Interviewer: The target is a Vibrio NAD(P)-dependent oxidoreductase of the SDR family, possibly just one domain: MIINNSTILLTGATGGIGQAIAQELAKRGASLILVGRNEESLQTLQRELSNPERHNLVVADITSSEGLTAIKDRARQHQKVDALINNAGSNDFSLLSHKRPTQVADDIQLNLVAPMLLCQSALTWLKQPGVILNVGSTFGSIGYPGYTSYCAAKAGLHRFTESLDRELFATGI

The starting design is an 82-residue minibinder: MDIADFFLTLTSKRPKELIKIVLKILIKEFAKVIEKQIKKLKRLRDSDDDDDDDDERRIIKWAIKRFKKLKERAKKLIAELD

Predicted complex (target, then binder):
């Protein structure tokens, strides 16, 4: 895949890693679809990128069905999306005994379920051949205290990605 | 620590240019992310929250120690990439 003149959808765009990815890809001539929850942060990032007019914003919560639908609708309007980069996620220290059950579930939703569902959606709107890049973590290979559900989510994402890659070998994505 | 642990890719064709760009960014940003987590852990360690117990403070101190080691490994890895 050639970066120049490609269209790349990036989640978690306003986080530190997301901004660095966006800056480098824009510098290399990509048109970006930037996904994040905060409109002002997305607008600020867009203004700072090379060729700011080439980039589009999607204000969406990737853990909600409405957010996934908004991403899908925007991607379909572009006619050509060459790559999806699943980068959204968060990890805060908290012992399992101090987490509410909803916090445990939210870690799984944001770091595993949302990227899985976005991959599923992308099978309907990525260009063929296309690219899906799921951003992993060393926490997916080693368990750390205070990051129990996050580590579980990232380990799950590693295995999901391996399995999906084998399914897609013949399809060109 | 293996560089491959930083990211995952899905394609029958490997987009080596995109992978290299993202991987270099992840490695360079990793030390910053770990430092931010160390700062968060130090704030939790130093909290005057009456709900904290001694076992939690010991685990937090242990986690800080592990993250400092991980930061040093990341710095060595960045140096090897250059």
């Amino acid at each position: 895949m050639i970066i120049n003149n490609s269209t790349i959808l990036l989640t978690g765009a306003t986080g530190g890693i997301g901004q660095a990815i966006a800056q480098e890809l824009a510098k290399r001539g990509a048109s970006l679809i930037l996904v994040g929850r905060n409109e002002e942060s997305l607008q600020t990032l867009q203004r700072e990128l090379s060729n700011p007019e080439r980039h589009n914003l999607v204000v969406a919560d990737i853990t909600s069905s409405e957010g996934l639908t908004a991403i899908k609708d925007r991607a379909r309007q572009h006619q050509k999306v060459d790559a999806l980069i699943n980068n959204a996620g968060s990890n805060d220290f908290s012992l399992l005994s101090h987490k509410r059950p909803t916090q445990v579930a939210d870690d799984i939703q944001l770091n595993l379920v949302a990227p899985m569902l976005l991959c599923q959606s992308a099978l309907t709107w990525l260009k063929q051949p296309g690219v899906i890049l799921n951003v992993g973590s060393t926490f997916g290979s080693i368990g750390y205290p205070g990051y129990t559900s996050y580590c579980a989510a990232k380990a799950g994402l590693h295995r999901f990605t391996e399995s999906l890659d084998r399914e897609l070998f013949a399809t060109g994505i | 620590m293996d560089i491959a642990d930083f990211f995952l890719t899905l394609t029958s064709k490997r987009p080596k240019e995109l992978i290299k760009i993202v991987l270099k960014i992840l490695i360079k940003e990793f030390a910053k992310v770990i430092e931010k987590q160390i700062k968060k852990l130090k704030r939790l360690r130093d909290s005057d929250d009456d709900d904290d117990d001694d076992d939690e403070r010991r685990i937090i101190k242990w986690a800080i120690k592990r993250f400092k080691k991980l930061k040093e490994r990341a710095k060595k890895l960045i140096a090897e990439l250059d």

Where do they meet?

Designer: The binder's short strand pairs with the target strand around I132 and N134, beside target H158 and T161. Its first helix meets target S137 to S141, its second crosses target I17 to R28, and its third reaches target F93, L95 and Y144 to Y147. All structures and outcomes here come from predictions, with no affinity measured.

Interviewer: The first variant is L10S/S12P. What happens?

Designer: The modelled interaction is about unchanged, so the starting design remains the current lead. Binder L10 shares a backbone hydrogen bond with target I132 and touches target T161, L164 and D165, whereas serine only grazes that area. Proline at 12 has no steady contact. These losses cost surprisingly little.

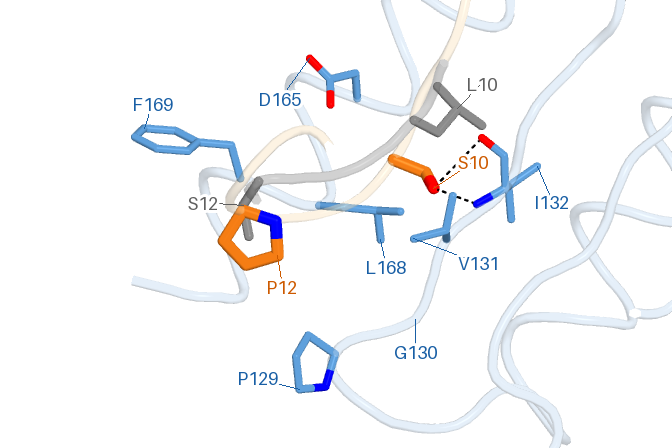
L10S/S12P near target I132 and D165, with old side chains gray, new ones orange and target residues blue. Only one of the repeated predictions is pictured each time, with dashes for its possible hydrogen bonds; the discussion ignores those that don't recur across predictions.

Interviewer: What about T9F/L10A/L44R?

Designer: The modelled interaction gets stronger, and this becomes the current lead. Threonine at 9 hardly reaches the target, but phenylalanine makes a backbone hydrogen bond with target N134 and rests against G136, L157, H158 and T161. Binder L8, which held that spot, now faces target L133, suggesting the strand has slid by one residue. Alanine at 10 makes little contact, and arginine at 44 still touches target F93. An aromatic ring plausibly fills the H158 patch well, though the three mutations share the credit.

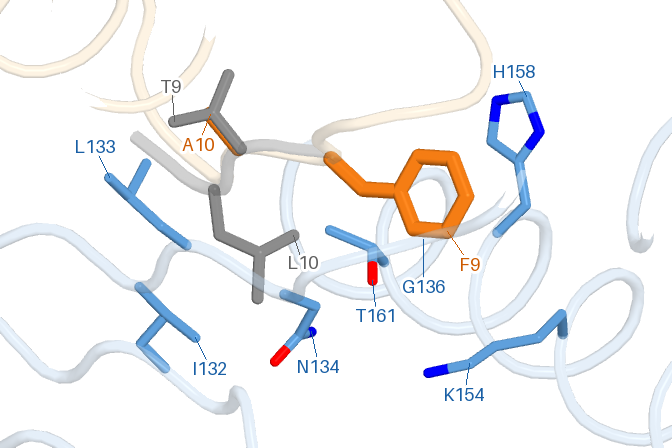
T9F and L10A beside target N134, H158 and T161.

Interviewer: And F7L/L8H/R14A?

Designer: The computed effect is neutral, and the lead stands. Histidine at 8 takes the backbone bond to target N134, while binder F9 leaves target T161 for L133. Position 7 moves from target G136 and T138 to L133 and V135, and 14 has no steady contact either way. The strand seems to slide back at little cost.

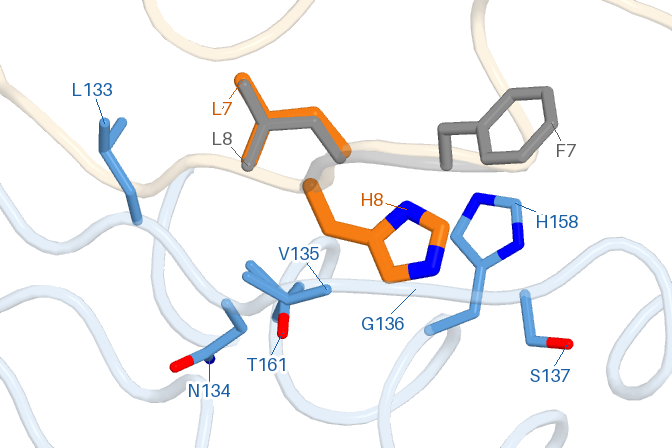
L8H and F7L along target L133 to S137, near H158.

Interviewer: How does F6W/F9I/E56R/R66Y fare?

Designer: It is computed to be unfavorable. Isoleucine at 9 keeps the backbone bond but loses phenylalanine's reach to target G136 and L157. Arginine at 56 gives up glutamate's hydrogen bond to target H98 and its contact with L95. Tryptophan at 6 shifts from target H158 toward T138 and I142, and tyrosine at 66 still meets target Y144. The losses at 9 and 56 are plausible causes.

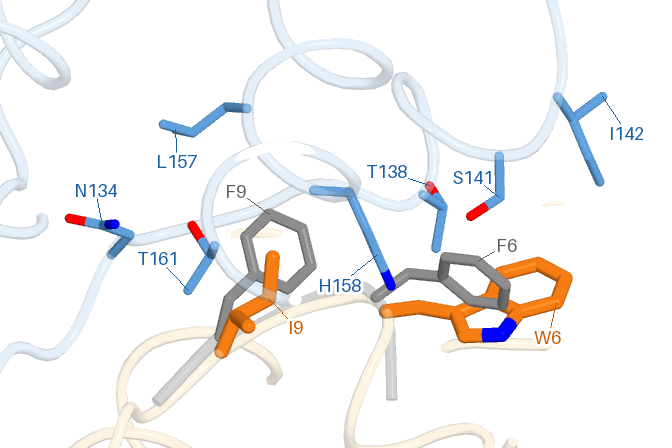
F9I and F6W near target S141, H158 and T161.

Interviewer: What does F7R/R44E/I59M/L70K do?

Designer: It weakens the modelled interaction. Arginine at 7 trades target T138 for H158 and a hydrogen bond to S141. Glutamate at 44 loses target F93, perhaps because it is shorter than arginine and repelled by nearby target D92. Positions 59 and 70 keep their partners. No single culprit can be isolated.

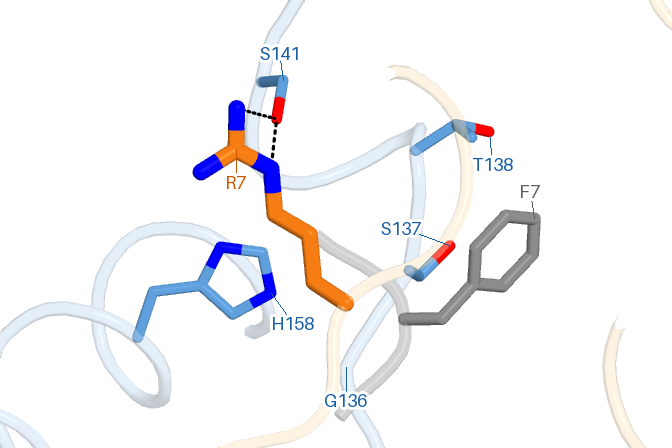
F7R among target T138, S141 and H158.

Interviewer: Take T11I/L18F/F30Y/F67W.

Designer: Predicted binding is weaker. Binder T11 hydrogen-bonds to the backbone of target I132 through both its backbone and its hydroxyl. Isoleucine has no hydroxyl, and its backbone pairs with target G130 instead. Tyrosine at 30 largely loses target T138, and tryptophan at 67 loses target Y144 while hydrogen-bonding to Y147. Phenylalanine at 18 reaches further, to target I8, A83 and I85, but that evidently does not compensate.

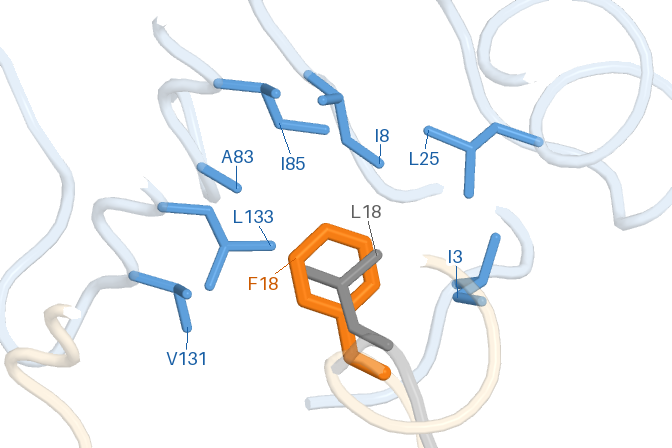
L18F among target I8, L25, A83 and I85.

Interviewer: What comes of F6Y/F7L/Q37K/L70E?

Designer: The combination is computed to be favorable and takes over as the current lead. Lysine at 37 replaces glutamine's hydrogen bond to target Y147 with one to N91, and lies against F139. Glutamate at 70 turns a nonpolar contact with target Y144 into a hydrogen bond. Tyrosine at 6 keeps phenylalanine's contacts, and leucine at 7 keeps the backbone bond to target G136 but leaves T138. The new polar contacts may explain the gain.

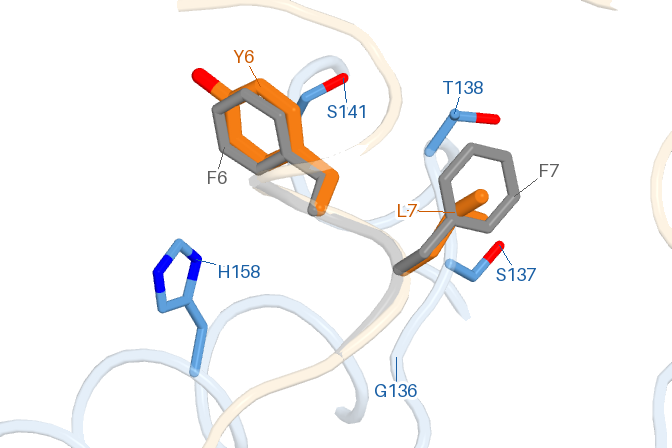
F6Y and F7L beside target G136, S141 and H158.

Interviewer: Next is L7R/K37E.

Designer: The modelled interaction gets weaker. Glutamate at 37 hydrogen-bonds to target Y147, abandoning N91 and F139. Reversing the charge near target D92 may be costly. Arginine at 7 retains the backbone bond, but neighboring binder Y6 loses target S137 and S141, so disturbance of the first helix could also contribute.

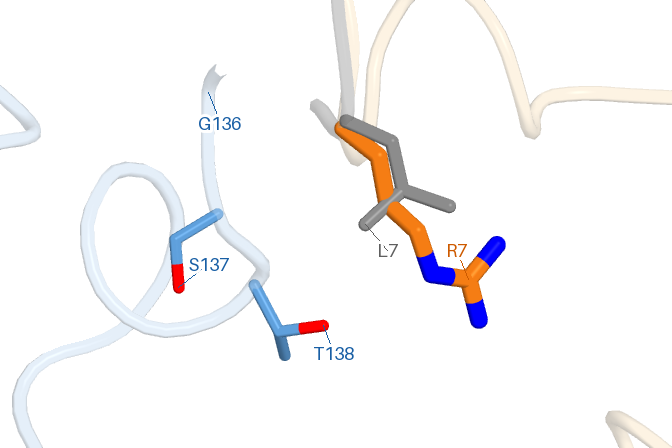
L7R next to target G136, S137 and T138.

Interviewer: And I19M/E56W?

Designer: That pair is unfavorable in the predictions. Position 19 only brushes target L133 with either side chain. Tryptophan at 56 touches target F93 and H98 as well as L95, which glutamate already meets. The contacts do not explain the decline, though they show that touching more need not help.

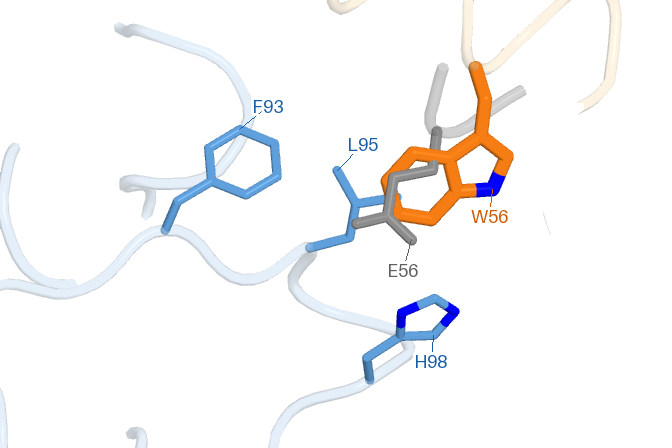
E56W against target F93, L95 and H98.

Interviewer: What is the outcome for I3V/F9L/K37R?

Designer: Modelled binding weakens. Leucine at 9 loses the backbone bond to target N134 and the snug fit by H158, while binder L8 comes off target L133 and V135. Valine at 3 loses target T138, and arginine at 37 keeps target F139 without the N91 bond. The loosened strand may matter most, as isoleucine at 9 also accompanied a decline.

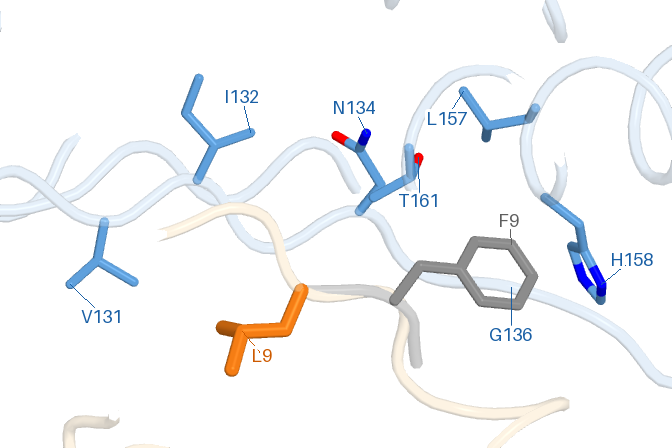
F9L near target N134, L157, H158 and T161.

Interviewer: How about L8F/E56R?

Designer: This variant is computed to be unfavorable. Phenylalanine at 8 leaves target L133 and V135 for the N134 and H158 site that binder F9 occupies in the lead. Binder D5 replaces Y6 at target S137, again suggesting slippage. Arginine at 56 still touches target L95. Since the histidine variant tolerated a similar slip, losing the glutamate is also a suspect.

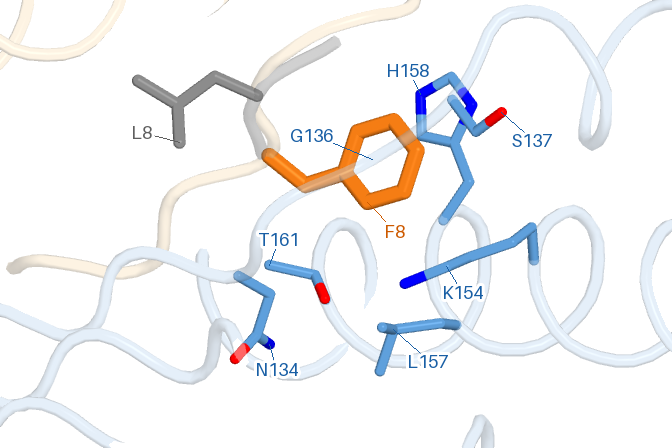
L8F beside target N134, G136 and H158.

Interviewer: What happens with K37H/K40R?

Designer: Predicted binding stays about level, so the lead is kept. Histidine at 37 only skims target N91 and F139. Arginine at 40 exchanges lysine's salt bridge with target D92 for a hydrogen bond to the N91 backbone. It may be taking over the link that 37 gives up.

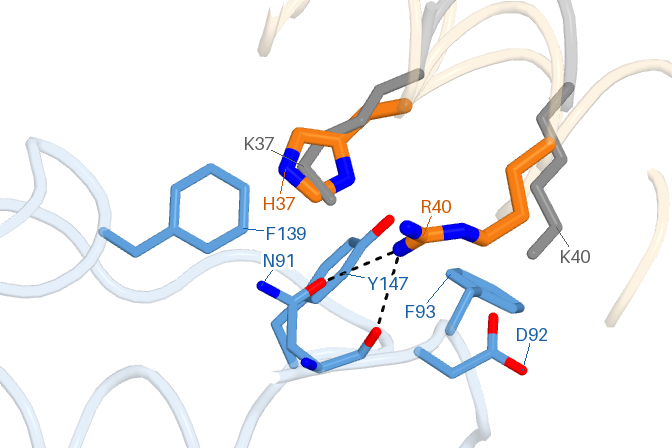
K37H/K40R near target N91, D92 and F139.

Interviewer: And L8N/L18F/R66H?

Designer: The modelled interaction hardly changes, and nothing is carried forward. Asparagine at 8 moves to target N134, H158 and T161, with the same switch from binder Y6 to D5. Slippage alone therefore seems tolerable. Phenylalanine at 18 again widens its hydrophobic contacts without a net gain for the variant, and histidine at 66 mostly loses target Y144.

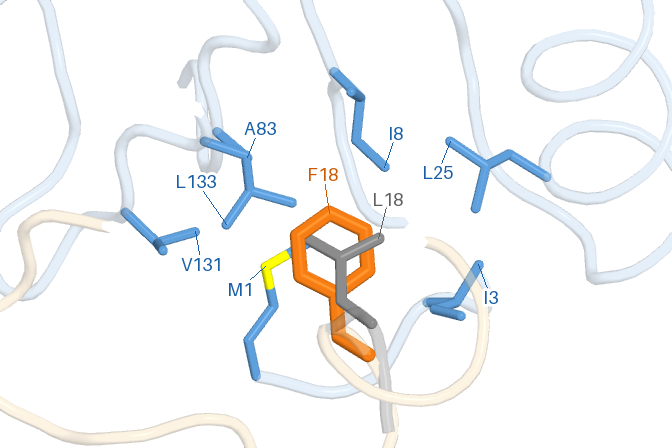
L18F surrounded by target I3, I8, L25 and V131.

Interviewer: What does A10N/T11I/I25W/I59F give?

Designer: The modelled interaction gets far weaker, and the binder's placement is too uncertain to assign new contacts. In the lead, A10 makes little contact, T11 bonds to target I132, I25 nestles against target A20, I21 and E24, and I59 meets target L95 and P145. Losing the hydroxyl while crowding two sites with large rings could be responsible, but that is inference.

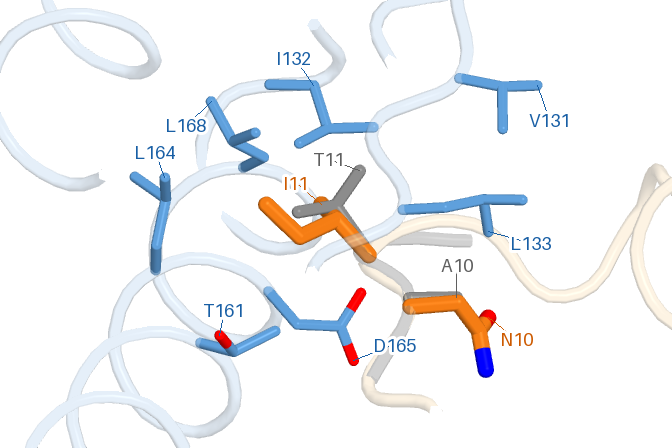
T11I and A10N near target I132, D165 and L168.

Interviewer: What about I3F/I25R?

Designer: The pair lowers predicted binding. Phenylalanine at 3 keeps the contact with target T138. Arginine at 25 still touches target A20 and E24 but loses target I21, and forms no salt bridge with E24. That spot probably suits a compact hydrophobic side chain better.

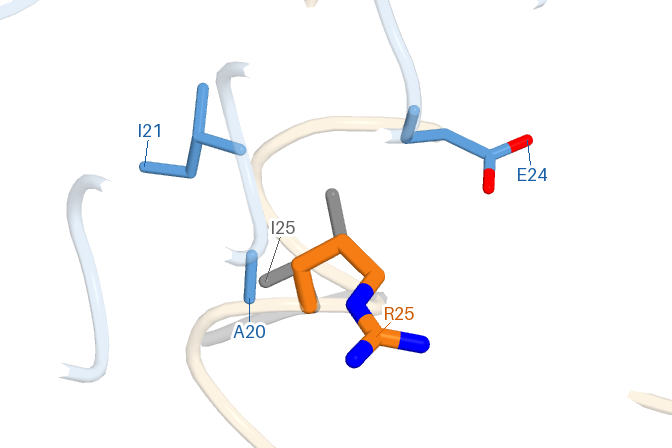
I25R facing target A20, I21 and E24.

Interviewer: And Y6S/A63V?

Designer: The modelled interaction gets stronger, making this the current lead. Serine at 6 keeps the backbone bond to target S137, gives up H158, touches T138 and hydrogen-bonds to S141, a natural partner for a small hydroxyl. Valine at 63 reaches target P145, where alanine had no steady contact. Binder E56 regains its bond to target H98, while binder R66 and E70 leave target Y144. Either mutation could drive the gain.

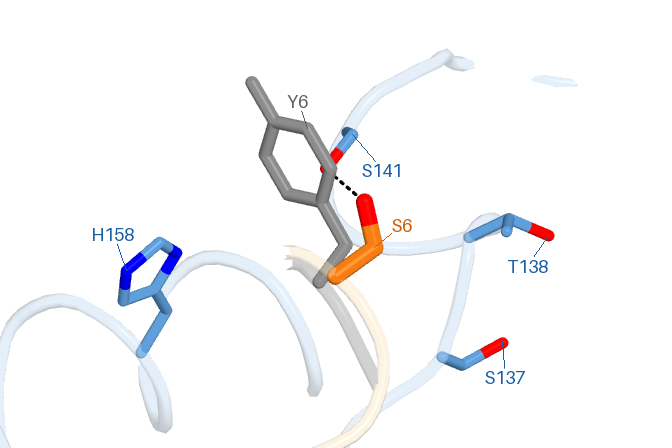
Y6S beside target S137, T138 and S141.

Interviewer: Which design is best overall?

Designer: That one, carrying F6S/F7L/T9F/L10A/Q37K/L44R/A63V/L70E. Its interface is confidently predicted, and its computed interaction is far stronger than the starting design's: MDIADSLLFATSKRPKELIKIVLKILIKEFAKVIEKKIKKLKRRRDSDDDDDDDDERRIIKWVIKRFKKEKERAKKLIAELD

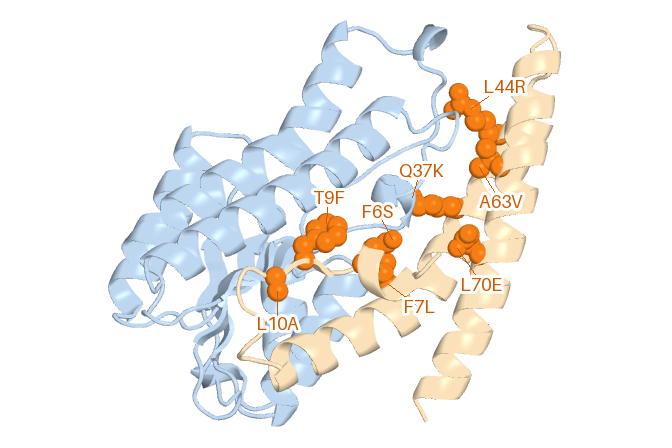
The whole final complex, with the target pale blue, the binder pale orange and side chains that differ from the start as orange spheres.

Interviewer: What does this target want from a binder?

Designer: The predictions favor backbone pairing along target I132 to S137, with phenylalanine at binder position 9 against target L157, H158 and T161, threonine at 11 bonding to target I132, and a small hydroxyl at 6 beside target S141. Along the second helix, they favor aliphatic residues at 18, 22 and 25, and positive side chains at 37, 40 and 44 near target N91 to F93. The third helix is best served by glutamate at 56 near target H98, compact hydrophobic residues at 59, 60 and 63 over target F93, L95 and P145, and phenylalanine at 67 among the target's aromatics.

Things to avoid include arginine at 7, aliphatic replacements at 9, isoleucine at 11, bulky or charged residues at 25, glutamate at 37 or 44, and arginine or tryptophan at 56. Each was seen only alongside other mutations, so these are predicted tendencies rather than isolated effects.